# Pairing a minibinder with a fungal SCP domain

How does a small protein hold a surface that mixes the backbone of a β-strand with greasy methionines, aromatic rings and acidic side chains? It has to satisfy hydrogen bonds, cover nonpolar surface and accommodate charge, all at once. That was the problem posed by this SCP domain-containing protein from Glomerellales.

Target sequence: MQSAALEAHNIHRLNNSAPALEWGSDYAGYALQTAQTCVFEHDLTPGGGGYGQNLAMWGATDGDSLGAAKAVSQATTNMWYNGELNLYSPNFYGGEPDMSNFMQWGHYTQVVWVDTTTLGCAVHFCEKGTMDPNMGVWYTVCNYFPAGNMQGAFAKNVLPPGNAPTVTA

Starting minibinder, 77 residues: RLVFEQFEILVEEVDGKLVFELELSPGWELLEEEVVDNDEEKWVRYIIQNKDDKSRVIIIKVEIKDGQTILAAKEKN

This is the structural model for those sequences.
Amino acid sequence: MQSAALEAHNIHRLNNSAPALEWGSDYAGYALQTAQTCVFEHDLTPGGGGYGQNLAMWGATDGDSLGAAKAVSQATTNMWYNGELNLYSPNFYGGEPDMSNFMQWGHYTQVVWVDTTTLGCAVHFCEKGTMDPNMGVWYTVCNYFPAGNMQGAFAKNVLPPGNAPTVTA
Amino acid sequence: RLVFEQFEILVEEVDGKLVFELELSPGWELLEEEVVDNDEEKWVRYIIQNKDDKSRVIIIKVEIKDGQTILAAKEKN
Repeated sequence: MQSAALEAHNIHRLNNSAPALEWGSDYAGYALQTAQTCVFEHDLTPGGGGYGQNLAMWGATDGDSLGAAKAVSQATTNMWYNGELNLYSPNFYGGEPDMSNFMQWGHYTQVVWVDTTTLGCAVHFCEKGTMDPNMGVWYTVCNYFPAGNMQGAFAKNVLPPGNAPTVTA
Repeated sequence: RLVFEQFEILVEEVDGKLVFELELSPGWELLEEEVVDNDEEKWVRYIIQNKDDKSRVIIIKVEIKDGQTILAAKEKN
């Protein structure tokens, strides 16, 4: 799971001219505490907070064999990056974005946030009867330090994507 | 039927067509709904927000593909 999370983030960060992330075992431990609750909610209480957080959950009726590595790659690449990068308007680069649609692109900007140096993710398979009574759910939590999405800092931290081929996980 | 702490989604078939029904837990409101049901794609997307904490926004997609029900959700912030 760790290498999959780093590889997925760092391929996108390279495309957006951001330095590669390093693994933070403390932030991964905090992510695991959040993921093991099987409660879909931002949770910055582990470690006293102060980090950014992206959440995703994924489940399918035949999805119990997905695996932690695929879950984090799919969340990072398909949901947070590919699903949002085109929603960050091209005129936002170089300045401060209009925040009215932040909910549509805020995971993307955290993934590529230049000043973030440290990534800690966890994936927990929430078995049928925990998060949903009828379906097992892959719960992915990624913690980022320093936290991204800081007002006034988007111009220097969210750089435009390059011409790398679209990857799919 | 998908049941989570913040929302419940019922998927039904009515007259050969899929119907998606959303029920929200107290304190949550619907911001956006988009439904696609054609020969190639069958899904719904919801955006929901907490009334007491506007920074809590969940984006939910439920898709029917190859006889499988697929849920994907992400939370902003």

All structures and binding changes here came from a computer model's assessment of each variant, and none was measured.

At the start, the binder's last strand paired with the target backbone at Met57, Gly59 and Thr61. Its N-terminus lay along the target loop from Met131 to Met135, and its C-terminus reached target His42 and Met103. Each design was built on the best so far, which I'll call the working design. Substitutions always refer to the binder.

## The first strand and the acidic rim

We begin with Phe4Trp/Arg56Phe, which was predicted to weaken recognition of the target. Phe4, in the binder's first strand, had nestled against target Met57, Met131, Asp132 and Val137, while Arg56, in a loop, had formed a salt bridge with target Glu41. The variant could not be placed with confidence. Crowding by tryptophan and the loss of the charge pair were both plausible causes.

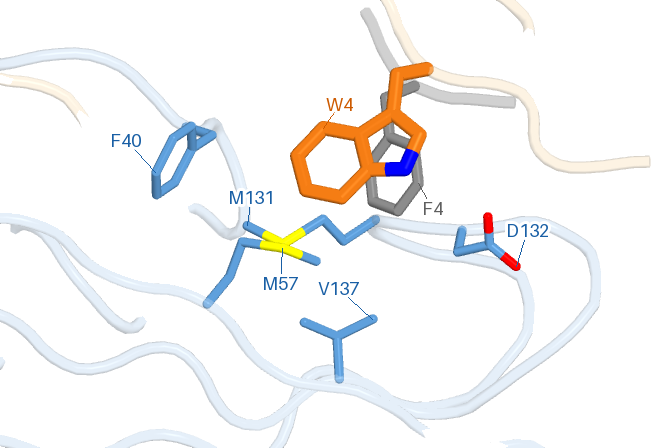
Phe4Trp, with the old side chain gray and the new one orange, near target Phe40, Met57, Met131, Asp132 and Val137 in blue. Dashes in these pictures mark polar contacts in a single prediction; the text goes by what most predictions agree on, which may be fewer bonds.

Relative to the starting design, Gln49Arg/Gln68Glu was expected to bind about the same. Position 49 made no lasting contact either way. In the pairing strand, Glu68 gave up glutamine's hydrogen bond to target Thr61 and brought a negative charge near Asp62, but it kept a bond to that residue's backbone and touched Ala60. The starting design stayed.

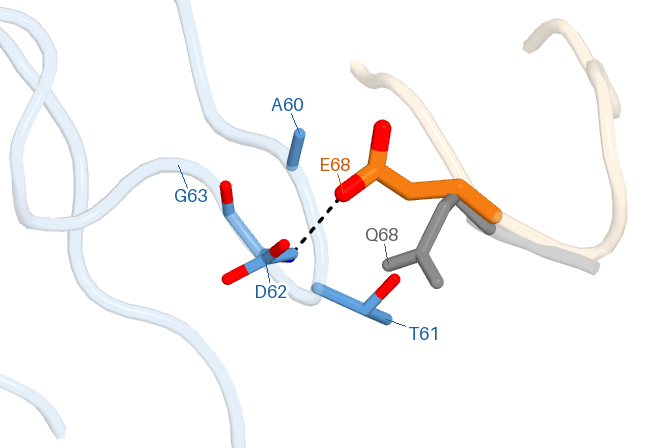
Gln68Glu beside target Ala60, Thr61 and Asp62.

## The pairing strand and the tail

In the Gln68His/Lys76Ala variant, the modelled hold on the target was stronger. His68 hydrogen-bonded to target Thr61 and Asp62. In the tail, Ala76 lost lysine's contact with target Phe102, kept Met103 and bonded through its backbone to His42. The binder's Asn77 now reached target Asn54 and Phe102, and its Ile70 gained Ala60. Perhaps the shorter side chain let the tail settle, though the two substitutions were not tested apart. This became the working design.

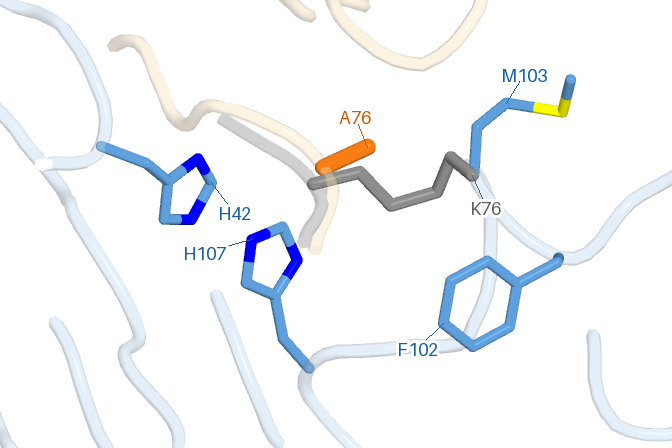
Lys76Ala among target His42, Phe102, Met103 and His107.

Ile70Leu/Asn77Asp brought a large loss in predicted affinity. Ile70 had rested on target Trp58 and Ala60, and Asn77 had bonded to Asn54 and the backbone of Gly106. No reliable complex emerged, so I can offer only general chemistry: leucine favors strands less than isoleucine does, and aspartate cannot donate hydrogen bonds as an amide can.

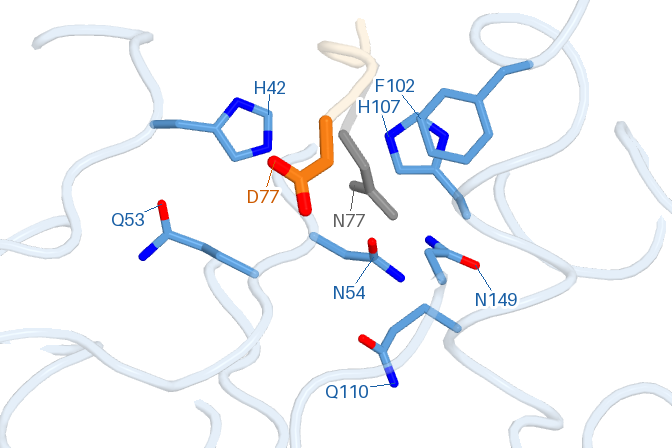
Asn77Asp near target His42, Gln53, Asn54 and Phe102.

Ala73Trp/Asn77Gln appeared highly detrimental to predicted binding. Again the binder's placement was uncertain. Ala73 had sat against target Phe40 and Met57 while pairing with the Met57 backbone, so a bulky indole might have pried the strands apart. The longer Gln77 might also have overshot asparagine's partners.

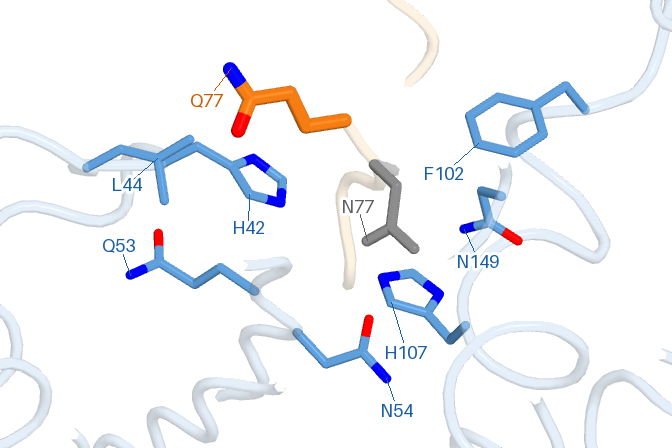
Asn77Gln near target His42, Gln53, Asn54 and Phe102.

Val3Ser/His68Glu was computed to bind about as strongly as the working design, which was retained. Ser3 preserved valine's backbone bond to target Asp132 and its contact with Pro133. Glu68 lost histidine's hydrogen bonds and put like charge beside Asp62, and binder Ile70 lost Ala60. Glutamate had now been tolerated here twice, suggesting that position 68 was forgiving.

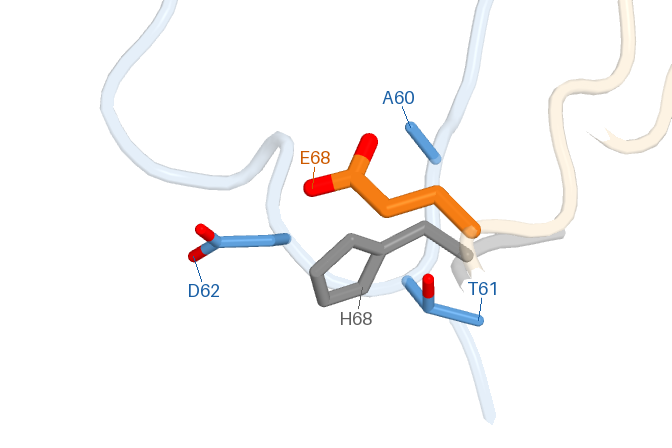
His68Glu beside target Ala60, Thr61 and Asp62.

With Lys74Gln/Ala76Leu, predicted recognition deteriorated sharply. Lys74 had formed a salt bridge with target Glu84, bonded to the Met79 backbone and leaned on Met79 and His107. Neutral glutamine could not supply that charge, and leucine added bulk where alanine had met Met103. With no trustworthy model of the complex, either could have been responsible.

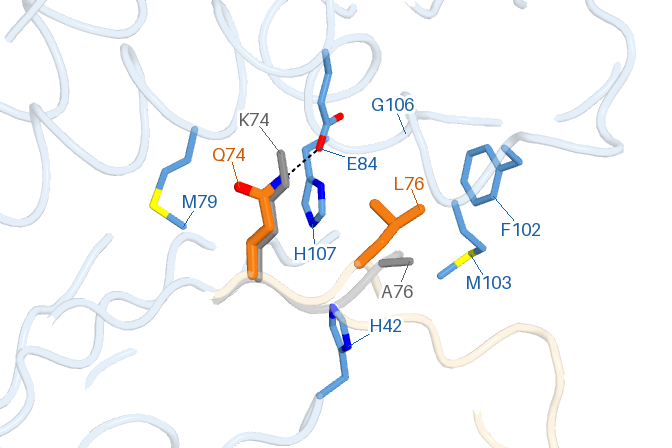
Lys74Gln/Ala76Leu near target His42, Met79, Glu84, Met103 and His107.

## The supporting sheet and the strand pair

Compared with the working design, Phe20His/Ile59Leu probably bound better, according to the model. Position 20, in the third strand, had no persistent target contact before or after. Position 59, in the sixth, only grazed target Met103 with either side chain. The contacts did not explain the gain, though an effect on the binder's own sheet was conceivable. Both substitutions joined the working design.

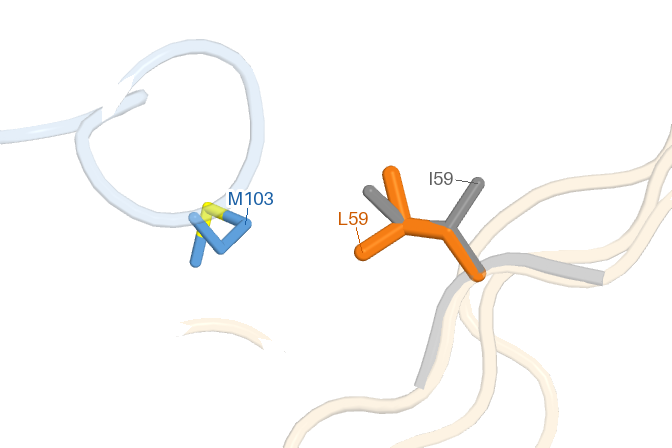
Ile59Leu near target Met103.

In the Ile70Met/Ala73Ile variant, the predicted grip was much weaker. Met70 kept target Ala60 but lost Trp58. Ile73 kept Phe40 and the backbone pairing, yet no longer packed against Met57. The binder's N-terminus shifted too, losing target Asp132, Pro133 and Asn134 while gaining a backbone bond to Met131. I would infer that reshaping the pairing strand disturbed how the whole binder sat.

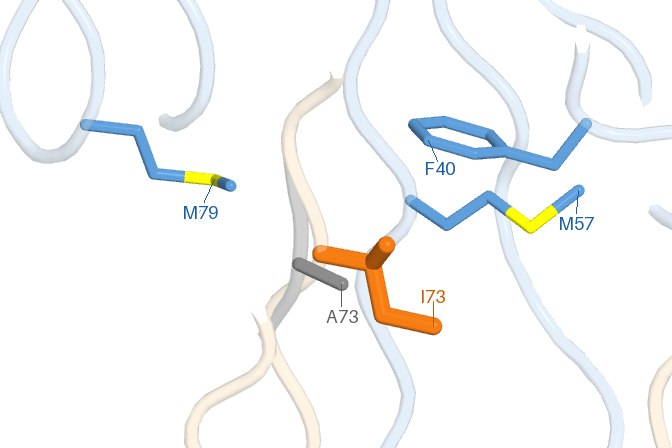
Ala73Ile among target Phe40, Met57 and Met79.

## The loops on either side

Val3Lys/Gln6Phe showed a loss in computed affinity. Lys3 made the same contacts as valine, with no salt bridge to nearby target Asp132. Gln6 had hydrogen-bonded to the backbone of target Phe40; phenylalanine could not, and merely brushed that residue. Binder Arg56 picked up a bond to that backbone and Glu75 gained one to His42, while Arg1 lost Asn134. Since serine had been tolerated at position 3, I suspect Gln6Phe more, without proof.

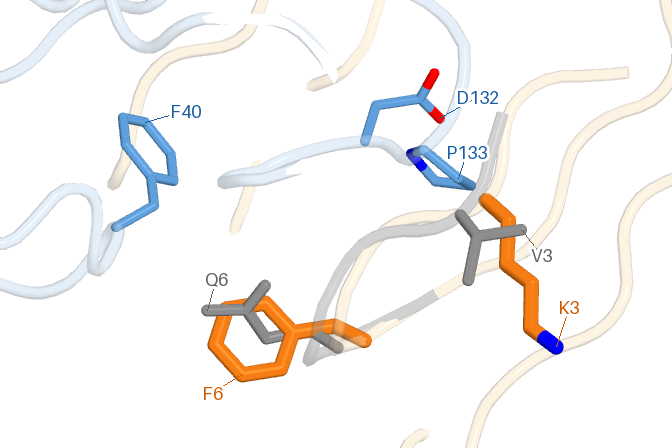
Val3Lys/Gln6Phe near target Phe40, Asp132 and Pro133.

Phe4Tyr/Glu75His appeared detrimental to binding in the prediction. Tyr4 kept phenylalanine's contacts and added a hydrogen bond to target Asp132. At the end of the pairing strand, His75 lost glutamate's side-chain bond to the His42 backbone but gained bonds to Glu41 and Leu55. Meanwhile binder Arg56 stopped packing on Glu41. The contacts gave no clear explanation, a reminder that new hydrogen bonds need not improve an interface.

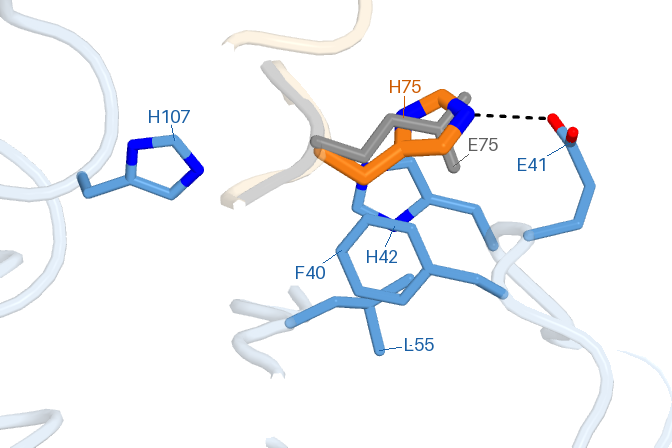
Glu75His among target Phe40, Glu41, His42, Leu55 and His107.

Glu5Arg/Arg56Gln was predicted to bind far less strongly than the working design. Glu5 had only skimmed target Val39, whereas Arg5 formed a salt bridge with Glu41. Gln56, however, lost steady contact with the target, and binder Leu71 came off Met135. A salt bridge from a different loop apparently could not replace what Arg56 had provided.

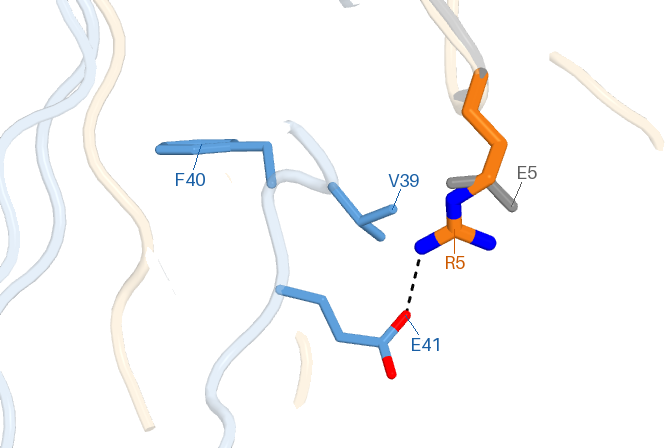
Glu5Arg near target Val39, Phe40 and Glu41.

## The two termini and the second strand

Leu2Phe/Ala76Leu was expected to impair recognition severely. Phe2 lay on target Met135, as leucine had. Leu76 kept Met103 and reached Gly106 and His107, but lost the backbone bond to His42. Along the pairing strand, binder Thr69 lost a bond to Thr61, Leu71 left Met135 and Lys74 stopped packing on Met79. Both designs containing Leu76 had fared badly, hinting that bulk there displaced the strand.

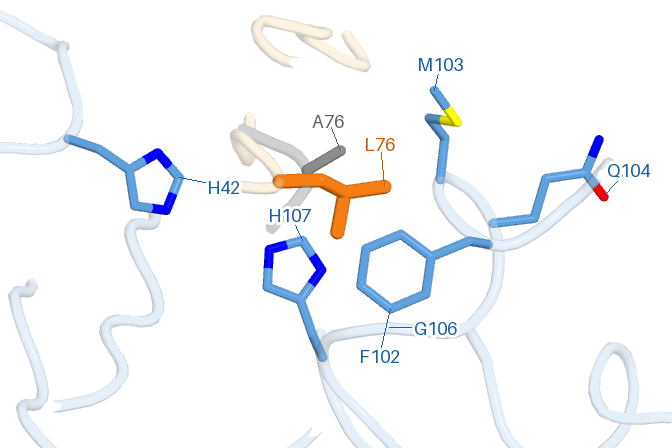
Ala76Leu among target His42, Met103, Gly106 and His107.

Against the working design, Phe4Ile/Ala76Pro probably bound much worse in the model. Ile4 no longer reached target Val137. Pro76 kept alanine's contacts and added His107, but binder Glu75 lost its bond to the His42 backbone, and Asn77 traded Asn54 and Phe102 for His42 and Gln53. An underfilled pocket, a stiffened tail or both could have accounted for this.

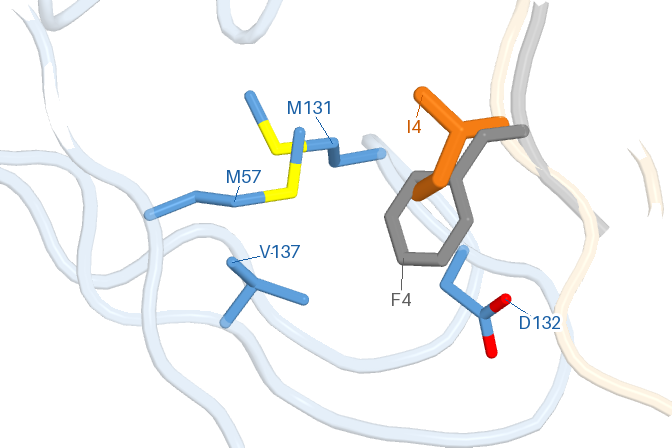
Phe4Ile among target Met57, Met131, Asp132 and Val137.

In the Leu10Glu/Val11Ala variant, the computed hold was stronger. Both positions lay in the binder's second strand, and neither engaged the target steadily before or after, so the contacts left this gain unexplained. Both substitutions were kept.

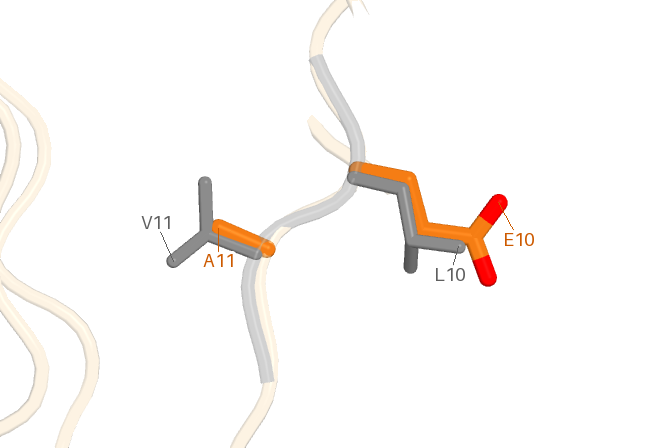
Leu10Glu/Val11Ala, with no target residue close enough to be drawn.

## The interface as a whole

That design was the best overall. It carried Leu10Glu/Val11Ala/Phe20His/Ile59Leu/Gln68His/Lys76Ala, had a confidently modelled interface and was predicted to bind far better than the start.

Final sequence: RLVFEQFEIEAEEVDGKLVHELELSPGWELLEEEVVDNDEEKWVRYIIQNKDDKSRVILIKVEIKDGHTILAAKEAN

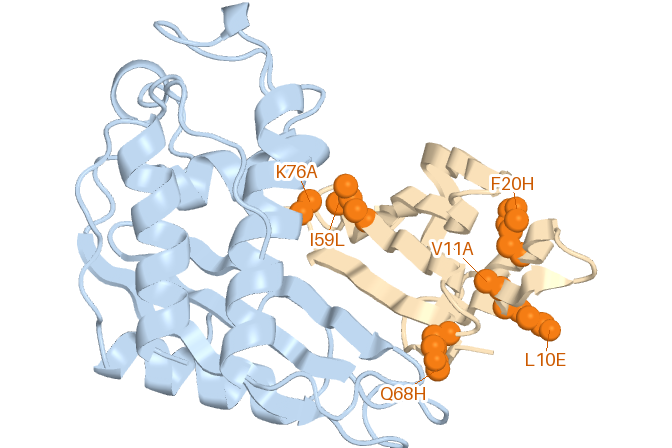
The final complex, with the target pale blue, the binder pale orange and the side chains that differ from the start as orange spheres.

So what does this target want? Because substitutions came in pairs, each positional preference is an inference. The predictions favored an undisturbed strand pairing with target Met57, Gly59 and Thr61, with β-branched Ile70 against Trp58 and small Ala73 against Phe40 and Met57. They favored Phe4 in the methionine-rich pocket, and positive charge from Arg56 and Lys74 opposite target Glu41 and Glu84. Binder Gln6 and Glu75 supplied hydrogen bonds to the target backbone, and the preferred tail combined a small Ala76 with the short amide of Asn77.

Binder position 68 appeared tolerant, position 3 accepted serine, and some predicted gains came from residues with little or no target contact. The predictions argued against bulk at 73 or 76, proline at 76, replacing Phe4, and removing either positive charge, even when the change bought new contacts.